A phenylalanine, the lone aromatic residue in a glutamine-rich patch of loop and helix, marks the site considered here on a RidA family protein from Yersinia. The binder is a nanobody of 120 residues. All structures and binding effects described here are computed predictions, not measurements.

Target sequence: MTELVLINSTSGQPPAGHYSHAVCAGGMVYLSGQLPVTAQGVALSQQPFDFQVRQVFANIEGILADCHCNLTSLVQVRVYLCDIALWPQFNVLYAEWLGPHKPARCVVPVPTLHHDLALEIEAVAMLPA

Starting nanobody: QVQLQESGGGLVQPGGSLRLSCAASGLISSINAMSWYRQAPGKERELVATTSTSVGGIQYADSVKGRFTISRDNAKNTVSLQMNSLKPEDTAVYYCNLLEYRRGTYESYWGQGTQVTVSS

Modelled complex:
């Protein structure tokens, strides 16, 4: 029988709504969408795009660590950008972040994100053996 | 704890100039950005200018380009905003902001604000 494990990070803010930071099931980790919101709950609205991106990366790393995973555990990454013109800058930062690891990816433009933030990322990872 | 203290606000006639200053003190490990925001009554706080370690690290709101200049003195952890050709629509409380990466997150600190009033 497959069991769901609901995981919420203890190092930041609790979920702001009816969701968990991650759900583990069947050897996989499903991360909820991460916005550029700091551990103290401050949205980085209007801050430089690269700072917003780095905050999202840090949030993902924190959740992966709570699930005993790391960046090489990532299987799929879905990126939502408020403006597709940001794609080239995002791609440079993303490649720096993941180095040689290349999980499945999509980048999709969206109209407006919560707090007028520039991006949101959801991800799937694989639990180590 | 980082503390920010703004100064330099006041009353000025249209076309005049003011220079705002913000000094950061306390336990600062590194500064990723120092910025000026402003908030007019009944409006949301908006970015005016930022200086940061980001590529292309100085940015201005379109409404102030060519009139305002942000500068930073790293030795004193001070950011200044030179405001020239002031207009009535520049009337607002101006806030200093400092953004610092610590403990896996950006931490944001705000000053208490300084009033700028542009009026005949």

Each candidate is made from the parent sequence, meaning the best design so far, and is compared with it. Every edit is in the binder, and numbering runs sequentially along each chain, without an antibody scheme.

Would changing tyrosine 106 to glutamate, in CDR3, make the nanobody bind less well than the parent sequence?

Result: Yes, it is predicted to bind less well. A large aromatic ring gives way to a flexible, negatively charged side chain. Neither design has a reliable placement on the target, so the loss cannot be traced to a contact.

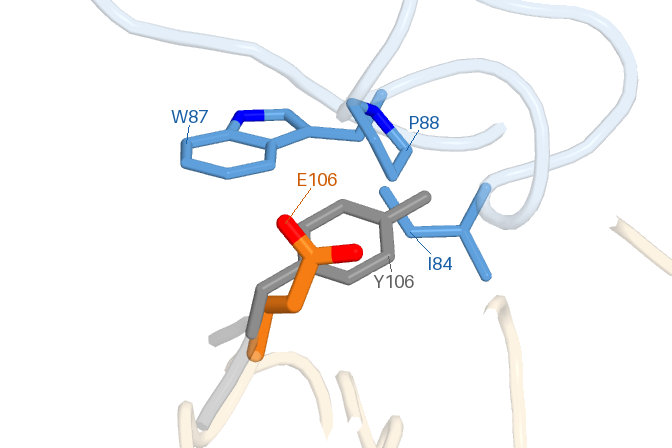
Tyrosine 106 to glutamate, with the old binder laid onto the new pose, shows the old side chain in gray, the new one in orange and target Ile84, Trp87 and Pro88 in blue. The close-ups each come from a single predicted structure, whose polar contacts are dashed; only those that persist from model to model count as bonds in the text.

Does changing glutamate 107 to glutamine, also in CDR3, make the binder stick better?

Result: No, predicted binding is worse. The edit keeps the side chain's size but removes its charge. The carboxylate may therefore be useful, although with both poses uncertain no partner can be assigned to it.

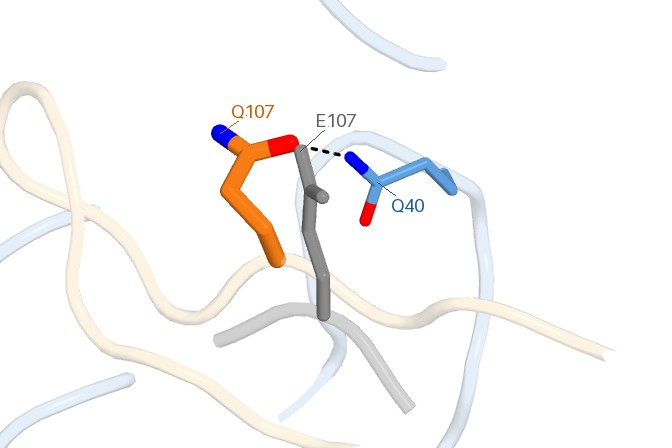
Glutamate 107 to glutamine is shown with target Gln40.

Does changing tyrosine 106 to proline help or hurt?

Result: It hurts predicted binding. Proline removes the aromatic ring, restricts the CDR3 backbone and takes away a backbone hydrogen-bond donor. Any of these could matter, and there is no dependable pose to tell them apart.

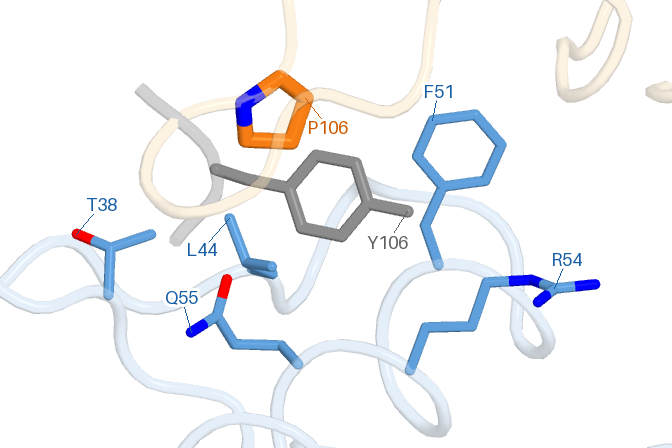
Tyrosine 106 to proline is shown with target Thr38, Leu44, Phe51, Arg54 and Gln55.

How would changing asparagine 32 to serine, in CDR1, alter engagement with the target?

Result: It leaves modelled engagement about the same, and the parent sequence stays. One small polar side chain replaces another, a mild exchange that fits the outcome. Neither design settles into a clear binding position.

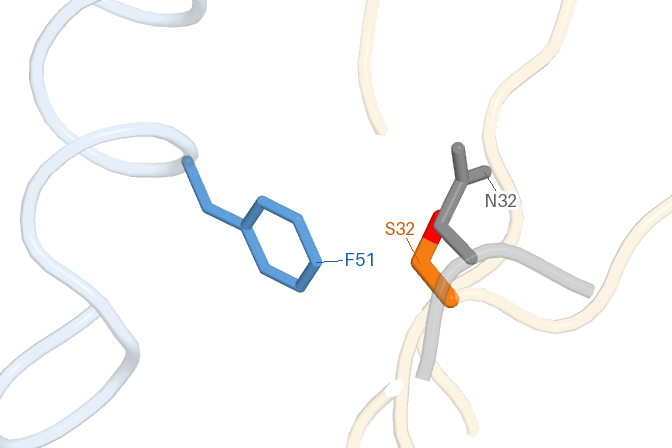
Asparagine 32 to serine is shown with target Phe51.

Would changing threonine 105 to isoleucine, in CDR3, give a poorer binder than the parent sequence?

Result: Yes, weaker binding is predicted. Isoleucine keeps threonine's branching next to the backbone, but it is larger and has no hydroxyl. The poses are too uncertain to show whether bulk or polarity is responsible.

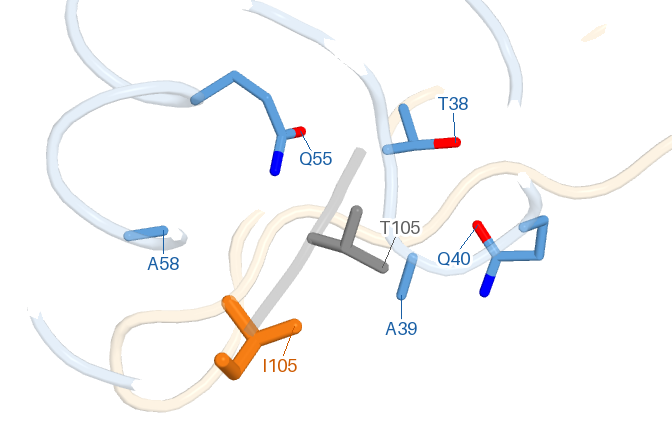
Threonine 105 to isoleucine is shown with target Thr38, Ala39, Gln40, Gln55 and Ala58.

Does changing valine 55 to serine, in CDR2, improve the binder's hold on the target?

Result: No, it worsens predicted binding. Serine is smaller and more polar than valine and allows the backbone more freedom. A looser loop is one possible cause, but neither design offers trustworthy contacts to check this against.

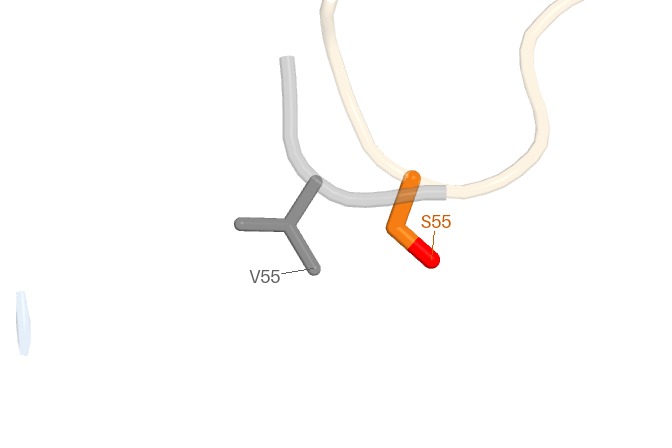
Valine 55 to serine is shown with no target residue close enough to draw.

Does changing threonine 105 to aspartate help or hurt?

Result: It hurts, according to the prediction. Aspartate is polar, yet it falls short as isoleucine does, so polarity alone seems insufficient at this CDR3 position. It adds a charge and ordinarily cannot donate a hydrogen bond as threonine can. The binding geometry remains unresolved.

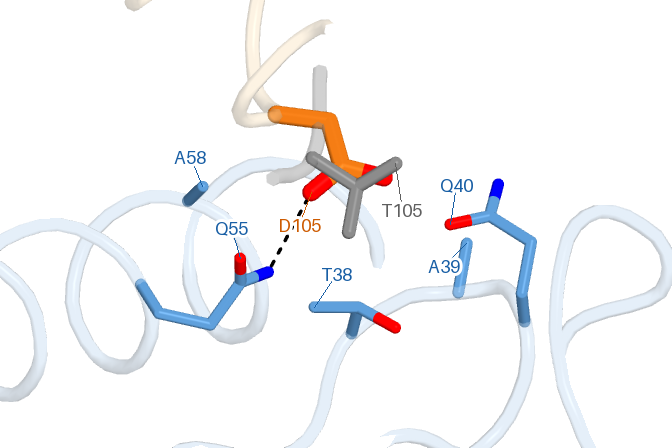
Threonine 105 to aspartate is shown with target Thr38, Ala39, Gln40, Gln55 and Ala58.

How would changing threonine 105 to valine affect engagement?

Result: It weakens computed engagement. Valine has almost the shape of threonine, with a methyl where the hydroxyl sits. Isoleucine, aspartate and valine all lack that hydroxyl, which suggests that it matters. This inference rests on chemistry, since neither pose is dependable.

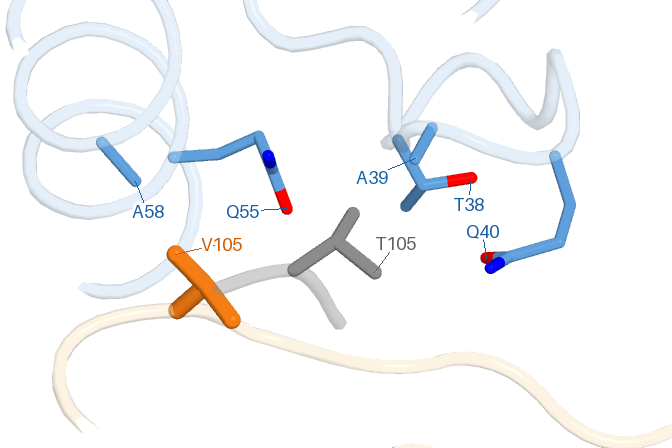
Threonine 105 to valine is shown with target Thr38, Ala39, Gln40, Gln55 and Ala58.

Would changing tyrosine 106 to methionine leave the candidate binding less well than the parent sequence?

Result: Yes, it is expected to bind less well. Methionine offers hydrophobic bulk without a flat, rigid ring. Taken with glutamate and proline, it suggests that this position needs something more particular to tyrosine, though no reliable pose shows what.

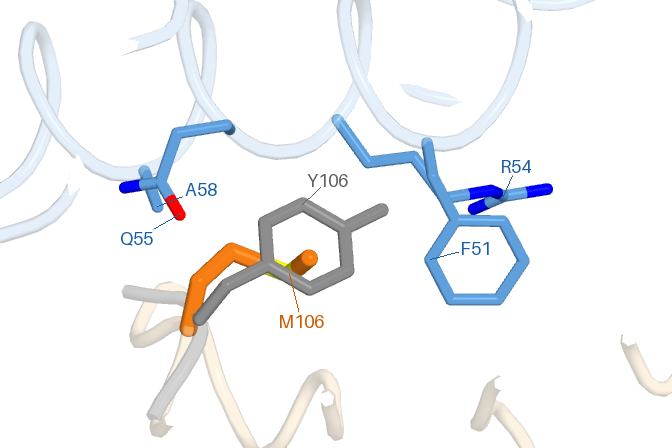
Tyrosine 106 to methionine, with the old binder laid onto the new pose, is shown with target Phe51, Arg54, Gln55 and Ala58.

Does changing serine 108 to alanine, in CDR3, make the binder stick better?

Result: Yes, predicted binding improves greatly, and this candidate becomes the parent sequence. The serine design has no reliable placement, whereas the alanine design takes up a defined one. Binder Ala108 rests against Gln40 and Val42 in a target loop and makes a backbone hydrogen bond to that same Gln40.

The edit removes only a hydroxyl. A plausible reading is that a methyl suits the nonpolar side chain of target Val42, where a hydroxyl would give up water without gaining a partner. Serine could make the same backbone bond, so alanine probably helps through fit or loop shape.

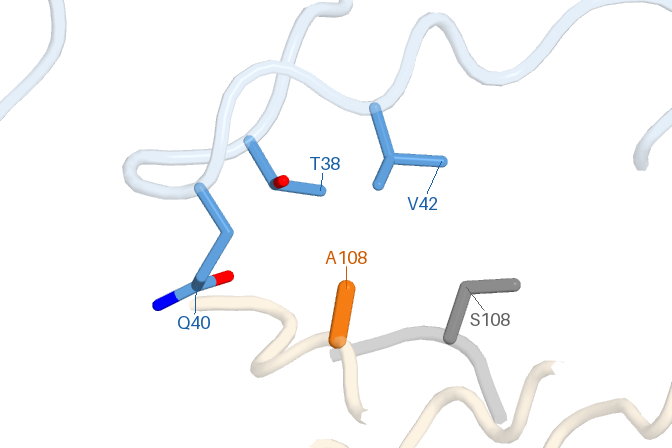
Serine 108 to alanine is shown with target Thr38, Gln40 and Val42.

Does changing valine 55 to proline, in CDR2, help or hurt?

Result: It helps predicted binding, and the parent sequence now carries both Pro55 and Ala108. Neither valine nor proline keeps a steady contact with the target, so contacts do not explain the gain. Proline may hold CDR2 in a useful shape. That would also fit the loss with the more flexible serine, although that edit is made on a different parent sequence.

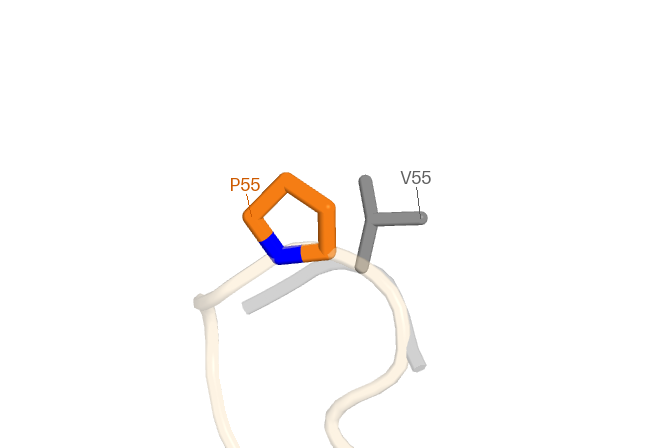
Valine 55 to proline is shown with no target residue near enough to draw.

How would changing serine 52 to tyrosine, in CDR2, alter engagement?

Result: It sharply weakens modelled engagement. Binder Ser52 nestles against target Pro48 and Phe51, where a loop meets a helix. With tyrosine, the nanobody can no longer be placed reliably. The likely reason is that a space suited to serine has no room for an aromatic ring.

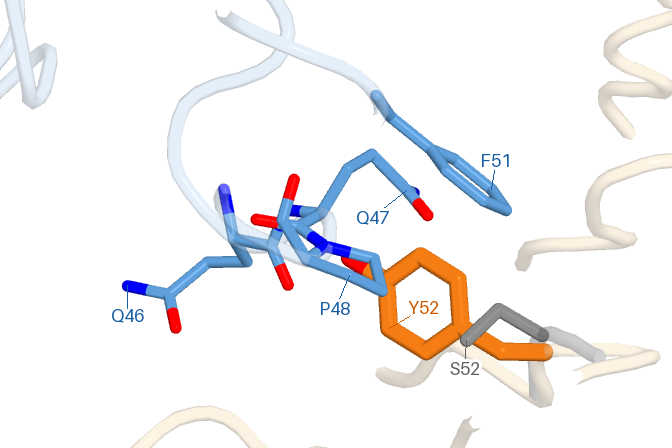
Serine 52 to tyrosine, with the candidate laid onto the earlier design's pose, is shown with target Gln46, Gln47, Pro48 and Phe51.

Would changing serine 52 to tryptophan make the nanobody bind less well than the parent sequence?

Result: Yes, far less well in the prediction. Serine's fit against target Pro48 and Phe51 again gives way to an uncertain pose. Proline and phenylalanine are often good partners for aromatic rings, but both large replacements fare badly, suggesting that space is the limit here.

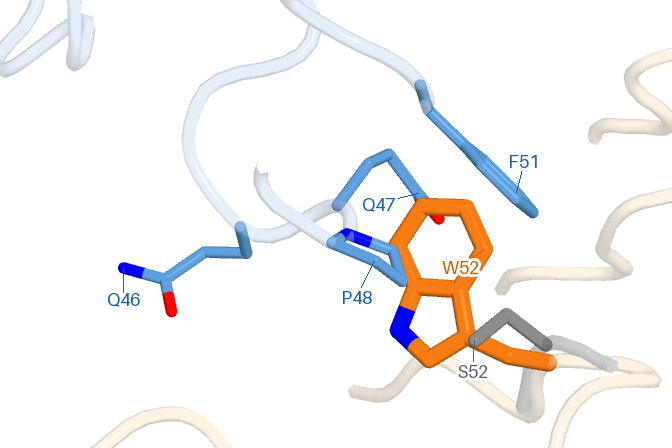
Serine 52 to tryptophan, with the candidate laid onto the earlier design's pose, is shown with target Gln46, Gln47, Pro48 and Phe51.

Does changing serine 54 to asparagine, in CDR2, tighten the binder's hold?

Result: No, predicted binding stays roughly where it is, and the edit is not kept. Both side chains lie against target Pro48 and hydrogen-bond to target Asp50. A hydroxyl and an amide can each donate to a carboxylate, which probably makes them interchangeable here.

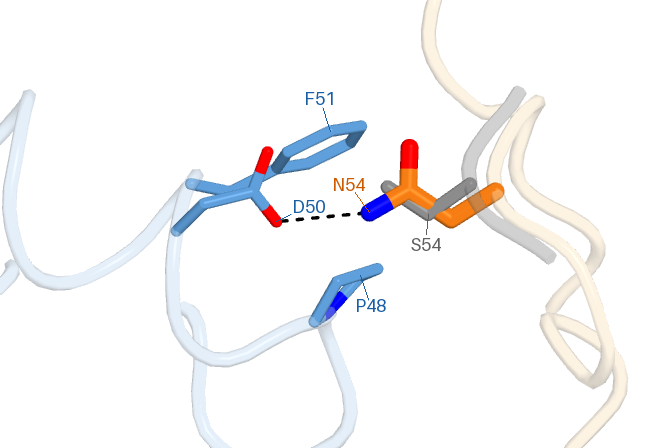
Serine 54 to asparagine is shown with target Pro48, Asp50 and Phe51.

Does changing tyrosine 106 to glutamine, in CDR3, help or hurt?

Result: It hurts predicted binding severely. In the parent sequence, Tyr106 lies against Phe51 and Gln55 on the target helix and makes a backbone hydrogen bond to that Gln55. Glutamine forms hydrogen bonds to target Gln55 and the backbone of target Phe51, but the packing is gone. Binder Tyr101 also loses its contact with target Arg54.

Hydrogen bonds apparently cannot make up for the ring's broad surface, which may also support the rest of CDR3. This reading fits the earlier glutamate, proline and methionine candidates, none of which keeps an aromatic ring here.

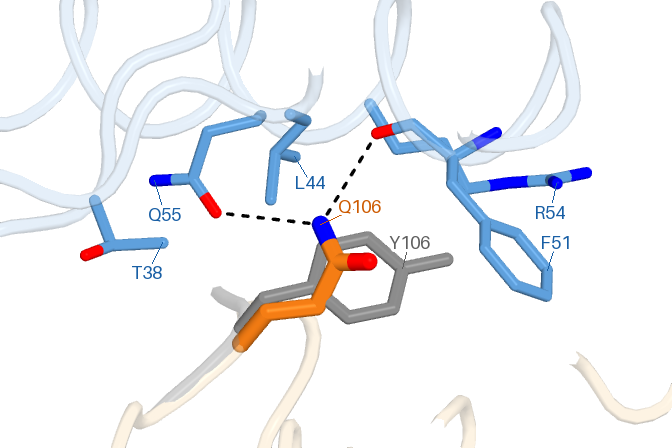
Tyrosine 106 to glutamine is shown with target Thr38, Leu44, Phe51, Arg54 and Gln55.

How would changing glycine 104 to alanine, in CDR3, affect engagement?

Result: It leaves computed engagement essentially unchanged, so glycine stays. Binder Gly104 only grazes target Arg54 and Ala58, and alanine brushes just the latter. The position seems to lie at the rim of the interface, where an extra methyl gains and costs little.

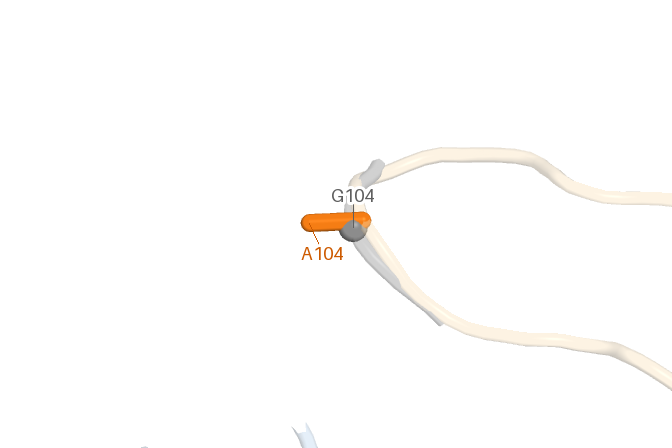
Glycine 104 to alanine is shown with no target residue close enough to draw.

Would changing leucine 99 to glutamate, in CDR3, give a poorer binder than the parent sequence?

Result: Yes, much weaker binding is predicted. Binder Leu99 presses against target Leu44 and Gln47, while the glutamate candidate has no dependable pose. The edit probably puts a charge into a largely nonpolar contact, where stripping water from a carboxylate is costly.

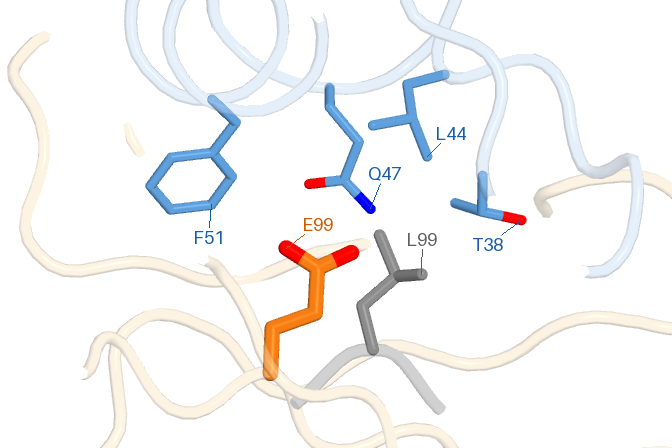
Leucine 99 to glutamate is shown with target Thr38, Leu44, Gln47 and Phe51.

The best design overall carries two edits, serine 108 to alanine and valine 55 to proline. It is predicted to bind far better than the starting nanobody, and its interface is modelled with confidence.

Final nanobody: QVQLQESGGGLVQPGGSLRLSCAASGLISSINAMSWYRQAPGKERELVATTSTSPGGIQYADSVKGRFTISRDNAKNTVSLQMNSLKPEDTAVYYCNLLEYRRGTYEAYWGQGTQVTVSS

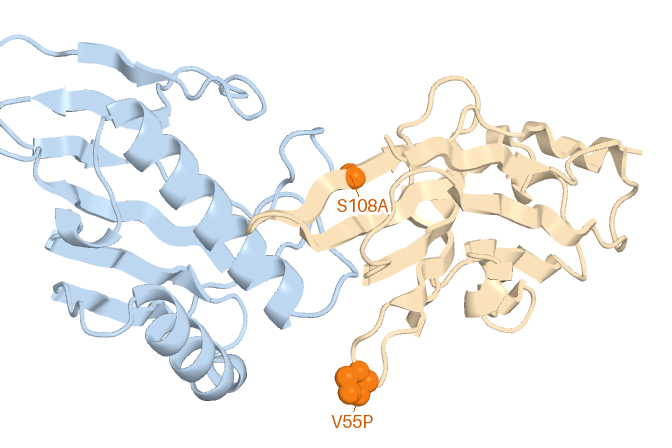
The whole final complex shows the target in pale blue and the binder in pale orange, with the changed side chains, Pro55 and Ala108, as orange spheres.

The predictions favor a binder that surrounds target Phe51 with one aromatic ring and smaller neighbors: Tyr106 from CDR3, Ser52 from CDR2 and Asn32 from CDR1. Along the target loop, they favor nonpolar side chains, with binder Leu99 against target Leu44 and the small binder Ala108 against target Gln40 and Val42. The framework adds Trp110 on target Val42 and Leu47 on target Gln46, while CDR3 Tyr101 meets target Arg54, although no edit tests these positions directly.

Around this packing, the modelled interface pairs polar groups. Binder Thr105 hydrogen-bonds to target Gln55 and binder Glu107 to target Gln40, which may explain why replacing either sets the starting design back. Binder Thr50 bonds to target Gln47, and either serine or asparagine at binder position 54 serves target Asp50. Away from direct contact, proline is favored at binder position 55.

On the binder, the predictions advise against bulky rings at 52, a negative charge at 99, losing the hydroxyl at 105, losing the aromatic ring at 106, glutamine in place of glutamate at 107, and serine in place of alanine at 108.